Design review of an antibody Fv against an archaeal muconolactone isomerase domain protein

The target was an archaeal protein containing a muconolactone isomerase domain, and the sequence used may represent only one domain of it.

Target sequence: MARFLILWRVDTMKVPESPEEQMTLSTKLMNMVKEDLKRGMLDWGGFVGGHVGYAIAEGTEQEIALALAKYSPYIKFKVNPVLSVSQVDEIMKAMSKA

Starting heavy-chain and light-chain sequences: VH: QVQLQQPGADLVRPGVSVKLSCKASGYISEDDLMNWVKQRPGQGLEWIGMINLDSGLSRLSQKFKDKATLTVDKSSSTAYMQLSSPTSEDSAVYYCARTTGENLAFEYWGQGTLVTVSA VL: DIVLTQSPASLTVSLGQRATISCRASKSYGLFGYNPIEWYQQKPGQPPKLLIYRTSTLESGIPARFSGSGSRTDFTLTINPVEADDVATYYCQQVLAGPTTFGGGTKLEIK

A model of the two together, with the target as the first chain:
Amino acid sequence: MARFLILWRVDTMKVPESPEEQMTLSTKLMNMVKEDLKRGMLDWGGFVGGHVGYAIAEGTEQEIALALAKYSPYIKFKVNPVLSVSQVDEIMKAMSKA
Amino acid sequence: QVQLQQPGADLVRPGVSVKLSCKASGYISEDDLMNWVKQRPGQGLEWIGMINLDSGLSRLSQKFKDKATLTVDKSSSTAYMQLSSPTSEDSAVYYCARTTGENLAFEYWGQGTLVTVSA
Amino acid sequence: DIVLTQSPASLTVSLGQRATISCRASKSYGLFGYNPIEWYQQKPGQPPKLLIYRTSTLESGIPARFSGSGSRTDFTLTINPVEADDVATYYCQQVLAGPTTFGGGTKLEIK
């Protein structure tokens, strides 16, 4: 339906303080990311630095919000709708007819 | 530009709580953290804790859980650290240092407040 | 807690030479398996100043003669060439999503 650039970041106030517990949480979250990739998430990546990253997914706003809810409270998200190359091309064609 | 303003010095009597301030300027986002760092004369840097400037949620290192309390006045963009029951061991320079967004490095530092606990 | 061990504690070099400062972490972990190191310079009577973040990225306004490298538990700050303005104490910091720690510091002097 629509394509989204999803910016994720760790909520430093919600994750466990102990390094061992952080590693356990990281394993759980990565398993959830792997399942989302199997279910149709298009891409996931971390920025070098380890606390922020991105994902690419398609769906309705409601479907995206539901898929992200399971990462609460550890991960915060900024969800950005984006245009594909073909959508930009269609917009440019429509502008030339006006 | 981000600037952090701290008082230069504070002379404190033993047992009398002191509240140190750090006023932030510039834009504050929901992800911005203010950190507090202790440095005794001739010694290294010791992290006290951090507070989210937007939400007021804080975390303290285990060493400082019974010594320090972190608060923020969002309307004045001022972070506070209160030292309870000061002793001579609390005599140090106290820095505030700010992180922003996706970078957890301490990019901005105050000039520090020299706390002297006199007998 | 993660302990950061800096070596040497004190370093004396000649102007124009290379200075190398080591920071070793007691453990290598963090969220998603990545633990970057930050480097700070501190001159007497001044707050620390960020030099390097995310292990190897120069902070804006820092000269290119400063560089950082390393991974996992072993990290290095390199100053090449050393100039008179570099007389200071240098600290590494391991930034986790949560508590952070500093190394003990390395004092750089010019002979």
């Amino acid at each position: 339906m629509a394509r989204f650039l999803i910016l994720w970041r760790v909520d430093t106030m919600k994750v466990p303080e102990s390094p061992e517990e952080q590693m356990t949480l990281s394993t759980k979250l990565m398993n959830m990311v792997k399942e989302d990739l199997k279910r149709g998430m298009l891409d996931w990546g971390g920025f070098v630095g380890g606390h922020v990253g991105y994902a690419i997914a398609e769906g309705t706003e409601q479907e995206i919000a539901l898929a992200l809810a399971k990462y609460s409270p550890y991960i915060k998200f900024k969800v950005n709708p984006v245009l594909s190359v073909s959508q930009v091309d269609e917009i440019m064609k429509a502008m030339s007819k006006a | 530009q981000v600037q952090l303003q701290q008082p230069g010095a504070d002379l404190v009597r033993p047992g009398v709580s002191v509240k140190l301030s750090c006023k932030a300027s510039g834009y504050i986002s929901e992800d911005d953290l203010m950190n507090w760092v202790k440095q005794r004369p001739g010694q290294g840097l010791e992290w006290i804790g951090m507070i989210n400037l937007d939400s007021g949620l804080s975390r303290l290192s285990q060493k400082f859980k019974d010594k320090a309390t972190l608060t923020v006045d969002k309307s004045s963009s001022t972070a506070y650290m209160q030292l309870s029951s000061p002793t001579s061991e609390d005599s140090a320079v106290y820095y505030c240092a700010r992180t922003t967004g996706e970078n957890l490095a301490f990019e901005y530092w105050g000039q520090g407040t020299l706390v002297t606990v006199s007998a | 807690d993660i302990v950061l061990t800096q070596s040497p504690a004190s370093l004396t070099v000649s102007l124009g030479q290379r200075a190398t400062i080591s920071c070793r972490a007691s453990k290598s972990y963090g969220l998603f398996g990545y633990n970057p190191i930050e480097w700070y310079q501190q001159k007497p009577g001044q707050p620390p100043k960020l030099l390097i973040y995310r292990t190897s990225t120069l902070e804006s306004g820092i000269p290119a003669r400063f560089s950082g490298s390393g991974s996992r538990t072993d990290f290095t700050l390199t100053i090449n060439p050393v100039e008179a303005d570099d007389v200071a104490t240098y600290y590494c910091q391991q930034v986790l999503a949560g508590p952070t720690t500093f190394g003990g510091g390395t004092k750089l002097e010019i002979k």

The site spanned a strand around target R9, the loop from D11 to E17, a helix from P19 to M30, a loop around G49, and strand residues near K76. The starting heavy chain lay mainly against the first strand and loop, and the light chain against the helix and the G49 loop.

Nothing here was made or tested in a laboratory, and all structures and binding outcomes are predictions. Numbering runs sequentially along each chain and follows no antibody scheme. Each candidate was built on, and compared with, the best design so far, called the baseline.

1. The light chain took two substitutions, L to F at position 31 in CDR-L1 and A to L at position 97 in CDR-L3. The leucine had rested against target V10, V15 and Q22, while the alanine only grazed its surroundings. The candidate was predicted to bind better and became the baseline. Light-chain F31 gave up target V15 but reached L25, S26 and L29 on the helix. Light-chain L97 packed against target V10, T12 and H51, and its backbone hydrogen-bonded to Q22. The larger nonpolar side chains probably filled the space between strand and helix more fully, though their separate contributions were unknown.

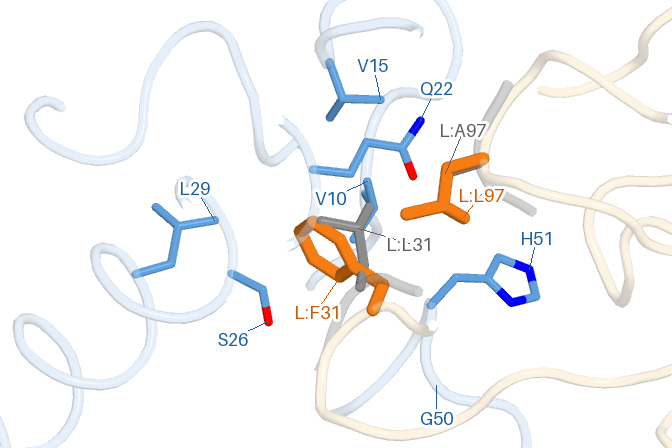
Light-chain L to F at position 31 and A to L at position 97 near target V10, Q22, S26, L29 and H51, with old side chains gray, new ones orange and target residues blue. In every panel, a dashed line is a polar contact in that particular model; a bond that most other predictions lack is treated as absent in the text.

2. The light-chain substitutions were Y to H at position 29 in CDR-L1 and L to H at position 96 in CDR-L3. Both old residues had touched target P19, and the tyrosine also met M23. The pair was predicted to be harmless, with no gain, and the baseline stood. Light-chain H29 kept only target P19, light-chain H96 just brushed Q22, and light-chain L97 lost its hydrogen bond. These contacts at the start of the helix appeared dispensable in this baseline.

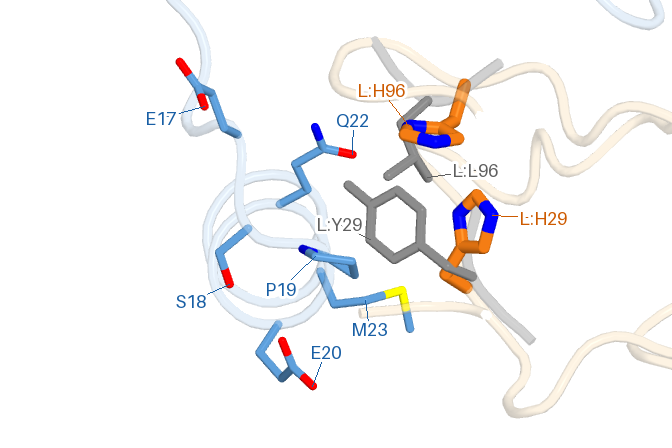
Light-chain Y to H at position 29 and L to H at position 96 beside target P19, Q22 and M23.

3. This candidate combined heavy-chain R to K at position 59 in CDR-H2 with light-chain Y to H at position 29. The arginine had hydrogen-bonded to the backbone of target T12, M13 and V15, packed against M13 and E17, and formed a salt bridge with E17. The tyrosine had lain against target P19 and M23. Predicted binding was about the same, and neither substitution was kept. Heavy-chain K59 retained the packing and the bonds to target T12 and V15, but lost the M13 bond and the salt bridge. Light-chain H29 made no lasting contact. A long, positive side chain able to donate hydrogen bonds to the loop backbone seemed sufficient at heavy-chain position 59.

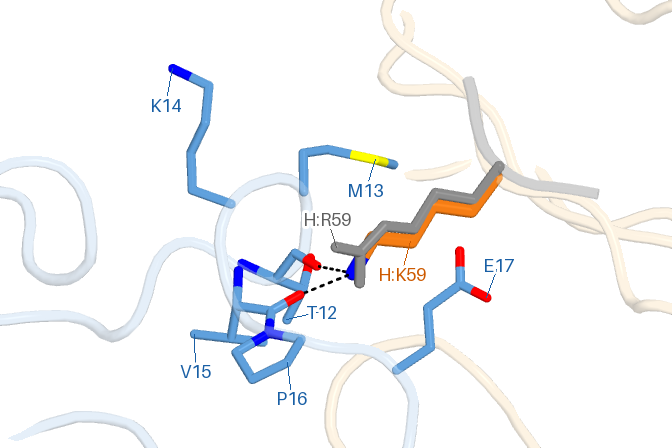
Heavy-chain R to K at position 59 along the target loop from T12 to E17.

4. The substitutions were heavy-chain L to E at position 57 in CDR-H2 and light-chain R to F at position 54 in CDR-L2. The leucine had contacted target M13, and the arginine G49. The result was a better predicted binder, and both were carried forward. Heavy-chain E57 kept target M13 and added a salt bridge with K14, despite lying near the similarly charged D11. Light-chain F54 covered target V48 as well as G49. Either the new charge pair or the fit of a flat ring against a glycine-rich loop could have supplied the gain.

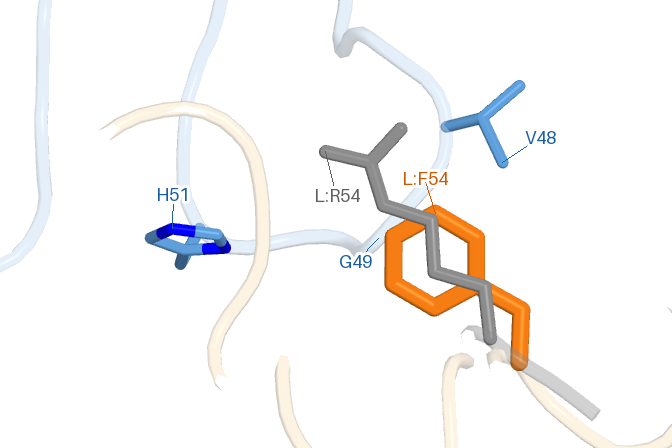
Light-chain R to F at position 54 beside target V48, G49 and H51.

5. Heavy-chain L to F at position 33 in CDR-H1 was paired with light-chain F to V at position 32 in CDR-L1. The leucine had scarcely reached target T12 and M13. The phenylalanine had nestled among target W8, S26, L29, M30 and W44, with a backbone hydrogen bond to S26. The pair was predicted to be harmful and was dropped. Heavy-chain F33 now packed against target T12 and M13, although heavy-chain L104 lost T12. Light-chain V32 only skimmed target S26 and M30. Valine was probably too short for this hydrophobic pocket, though the heavy-chain substitution may have contributed.

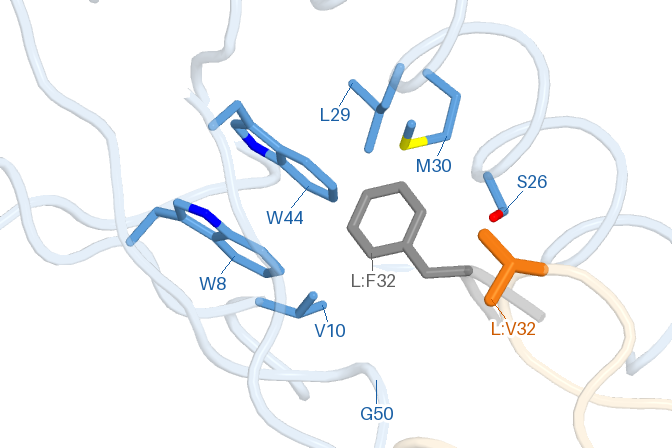
Light-chain F to V at position 32 among target W8, S26, L29, M30 and W44.

6. Heavy-chain E to D at position 102 in CDR-H3 came with light-chain G to S at position 98 in CDR-L3. The glutamate had only marginal contact with target H51, as had the glycine with E17 and Q22. The candidate was predicted to bind worse and was set aside. Heavy-chain D102 formed a salt bridge with target R9, while light-chain S98 remained peripheral. Light-chain L97 gained target P19 and Q22, and heavy-chain M50 lost T12. These contacts did not explain the decline.

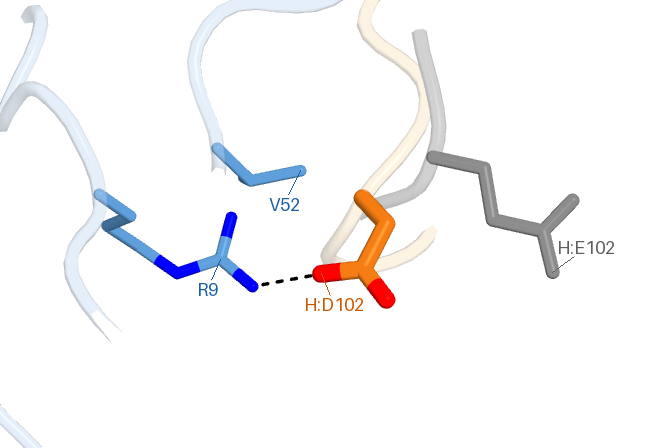
Heavy-chain E to D at position 102 near target R9 and V52.

7. The light chain received Y to F at position 34 in CDR-L1 and L to I at position 96. The tyrosine had lain over target G49 and G50, and the leucine was then making only faint contact with Q22 and G49. The substitutions were predicted to be harmless but brought no advantage, so the baseline remained. Light-chain F34 kept both glycines and added target V48, while light-chain I96 met P19. The ring at position 34 apparently did its job without the hydroxyl.

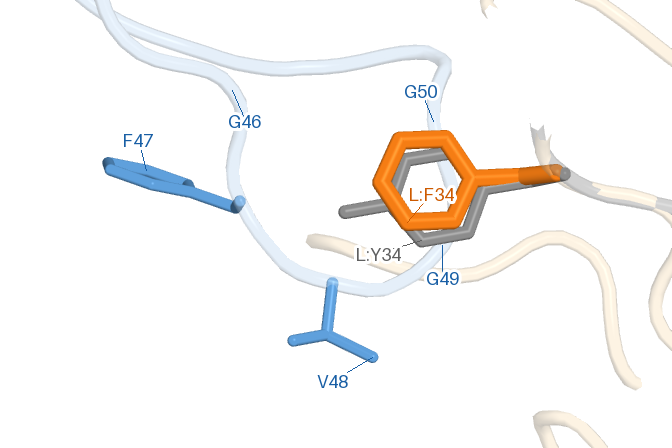
Light-chain Y to F at position 34 against target V48, G49 and G50.

8. The heavy chain took E to W at position 57 and R to I at position 59. The glutamate had paired with target K14 and touched M13, while the arginine had bound the loop backbone and E17. This was a far poorer predicted binder and was discarded. The complex could not be modelled with confidence, so no new contacts could be assigned. Removing both charged side chains plausibly left the polar groups of the target loop without partners.

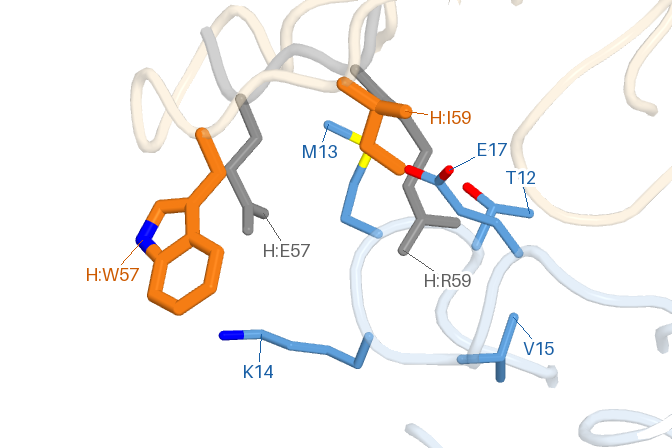
Heavy-chain E to W at position 57 and R to I at position 59 near target T12, M13, K14, V15 and E17.

9. The heavy-chain substitutions were R to Q at position 59 and L to T at position 104 in CDR-H3. The arginine had engaged target T12, M13, V15 and E17, and the leucine had packed against T12 and H51. Predicted binding was worse, and the baseline was retained. Heavy-chain Q59 touched and hydrogen-bonded to target E17 but made none of the backbone bonds. Heavy-chain T104 hardly reached target H51, and light-chain F54 lost V48. The shorter side chains probably loosened the hold on the loop around target T12, but neither could be blamed alone.

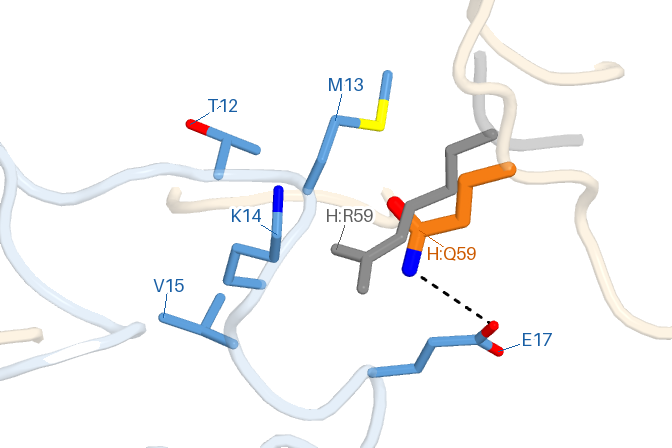
Heavy-chain R to Q at position 59 beside target T12, M13, V15 and E17.

10. The light chain took S to N at position 28 and F to R at position 31, both in CDR-L1. The serine had grazed target P19 and M23, and the phenylalanine had packed against V10, Q22, L25, S26 and L29. The candidate was predicted to bind worse and was not kept. Light-chain N28 stayed marginal, and light-chain R31 only brushed target Q22 and S26. Light-chain F32 lost target W8, L29 and its bond to S26, although light-chain Y29 gained a hydrogen bond to E20. A charged group probably suited the largely nonpolar surface poorly and unsettled the neighboring ring.

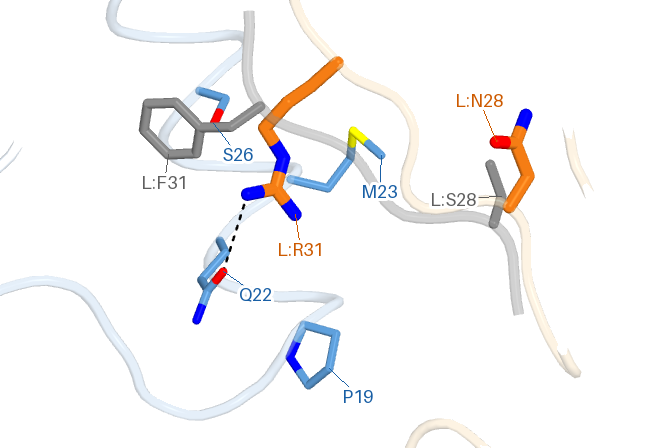
Light-chain F to R at position 31 and S to N at position 28 near target P19, Q22, M23 and S26, with the old binder laid onto the new pose.

11. The light-chain substitutions were G to D at position 30 in CDR-L1 and P to M at position 99 in CDR-L3. The glycine had lightly touched target M23, and the proline had rested against E17. The pair was predicted to be helpful and entered the baseline. Both new residues made much the same contacts as the old ones. Elsewhere, light-chain Y29 gained a hydrogen bond to target Q22, heavy-chain M50 lost T12, and heavy-chain R59 lost its salt bridge with E17. The contacts gave no clear explanation, though replacing glycine and proline may have adjusted the loop shapes.

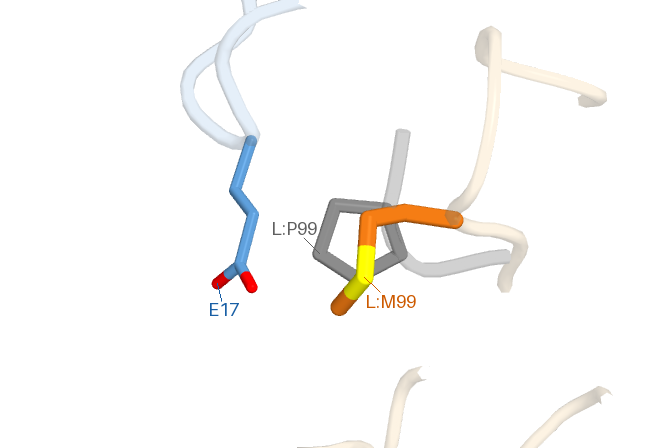
Light-chain P to M at position 99 beside target E17.

12. The heavy chain received R to N at position 59 and L to D at position 104. The arginine had still held the backbone of target T12, M13 and V15, and the leucine had covered T12 and H51. The pair was predicted to be very harmful and was dropped. Heavy-chain N59 merely touched target M13, and heavy-chain D104 exchanged its packing for a hydrogen bond to H51. Light-chain L97 picked up target V15. As in candidate 9, lost backbone bonds and lost packing were the likely costs, perhaps compounded here by a partly buried charge.

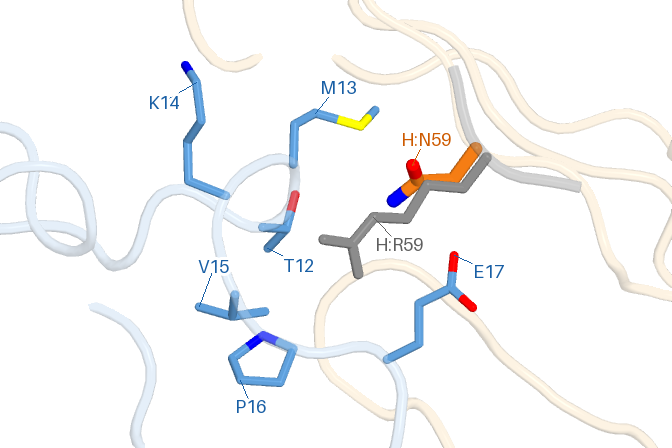
Heavy-chain R to N at position 59 along target T12 to E17.

13. Heavy-chain G to Y at position 101 in CDR-H3 was combined with light-chain L to M at position 96. The glycine backbone had hydrogen-bonded to target R9, and the leucine had touched P19. Predicted binding was essentially unchanged, as was the baseline. Heavy-chain Y101 kept the bond and also packed against target R9, while light-chain M96 kept P19. Light-chain L97 gained target V15, and light-chain M99 lost E17. There seemed to be room for a ring beside target R9, with no evident benefit.

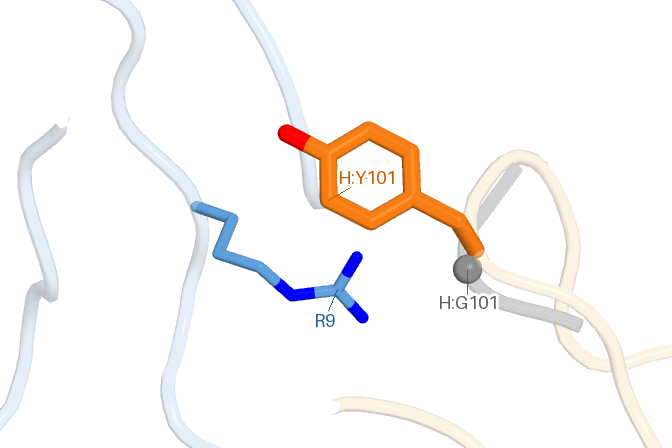
Heavy-chain G to Y at position 101 beside target R9.

14. Two light-chain residues reverted, F to L at position 31 and F to R at position 54. The first ring had packed against target V10, Q22, L25 and S26, and the second against V48 and G49. The candidate was predicted to bind far worse and was discarded. Light-chain L31 only grazed target S26 and G50, and light-chain F32 again lost W8, L29 and its bond to S26. Light-chain R54 kept its packing and added a hydrogen bond to the target V48 backbone, while light-chain K27 gained packing against E20. The losses pointed toward position 31 without isolating it. Its ring probably helped seat light-chain F32 in this baseline, although leucine had allowed those contacts in the starting design.

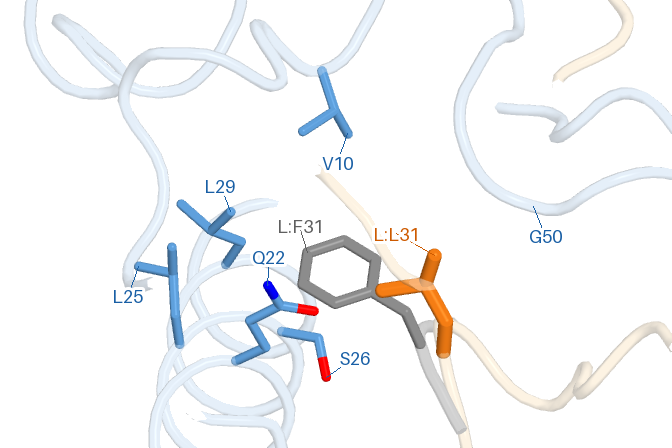
Light-chain F to L at position 31 near target V10, Q22, L25, S26 and G50.

15. Heavy-chain E to W at position 30 in CDR-H1 came with light-chain Y to M at position 29. The glutamate had formed a salt bridge with target K78. The tyrosine had packed against target P19, Q22 and M23 and hydrogen-bonded to Q22. This was a much poorer predicted binder, and the baseline stayed. Heavy-chain W30 lay against target R9 and K76, and heavy-chain D31 lost its salt bridge with K76. Light-chain M29 lost target M23 and the hydrogen bond. Heavy-chain R59 also lost its bond to target T12, and light-chain Y34 lost V48. Because histidine had been tolerated at light-chain position 29, disrupted charge pairing was the likelier cause, although that tolerance predated the tyrosine's bond to target Q22.

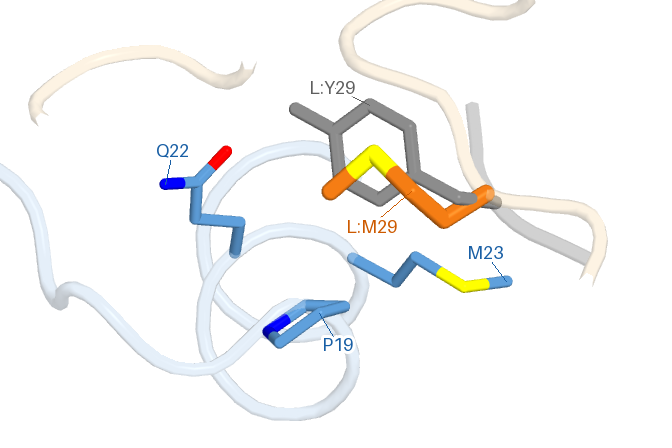
Light-chain Y to M at position 29 beside target P19, Q22 and M23.

The best design overall was candidate 11, which was predicted to bind far better than the starting design, with moderate confidence in the modelled interface. It carried heavy-chain E57 and light-chain D30, F31, F54, L97 and M99.

Final sequences: VH: QVQLQQPGADLVRPGVSVKLSCKASGYISEDDLMNWVKQRPGQGLEWIGMINLDSGESRLSQKFKDKATLTVDKSSSTAYMQLSSPTSEDSAVYYCARTTGENLAFEYWGQGTLVTVSA VL: DIVLTQSPASLTVSLGQRATISCRASKSYDFFGYNPIEWYQQKPGQPPKLLIYFTSTLESGIPARFSGSGSRTDFTLTINPVEADDVATYYCQQVLLGMTTFGGGTKLEIK

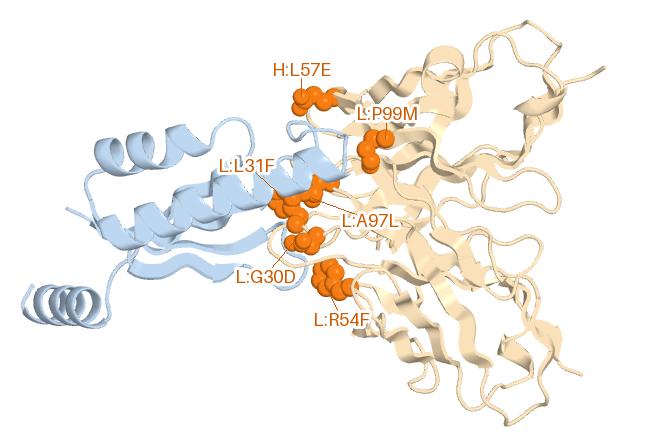
The whole final complex, with the target pale blue, the binder pale orange and side chains that differ from the start as orange spheres.

Since substitutions always came in pairs, preferences at single positions remained inferences. On the light chain, the predictions favored aromatic rings at positions 31 and 32, filling the surface formed by target W8, V10 and the helix. They also favored leucine at position 97 against target V10 and T12, and rings at positions 34 and 54 over the G49 loop. Light-chain D30 and M99 were favored together for unclear reasons, while position 96 accepted varied side chains.

On the heavy chain, the predictions favored arginine or lysine at position 59 to bind the backbone from target T12 to V15, and leucine at position 104 against T12 and H51. They also favored acidic residues at positions 30, 31 and 57, facing target K78, R9 and K76, and K14, respectively.

The predictions argued against shrinking light-chain F31 or F32, putting a charge at light-chain position 31, placing short polar residues at heavy-chain positions 59 and 104 together, or trading the heavy-chain charges for hydrophobic bulk. A new salt bridge or hydrogen bond did not by itself assure better predicted binding.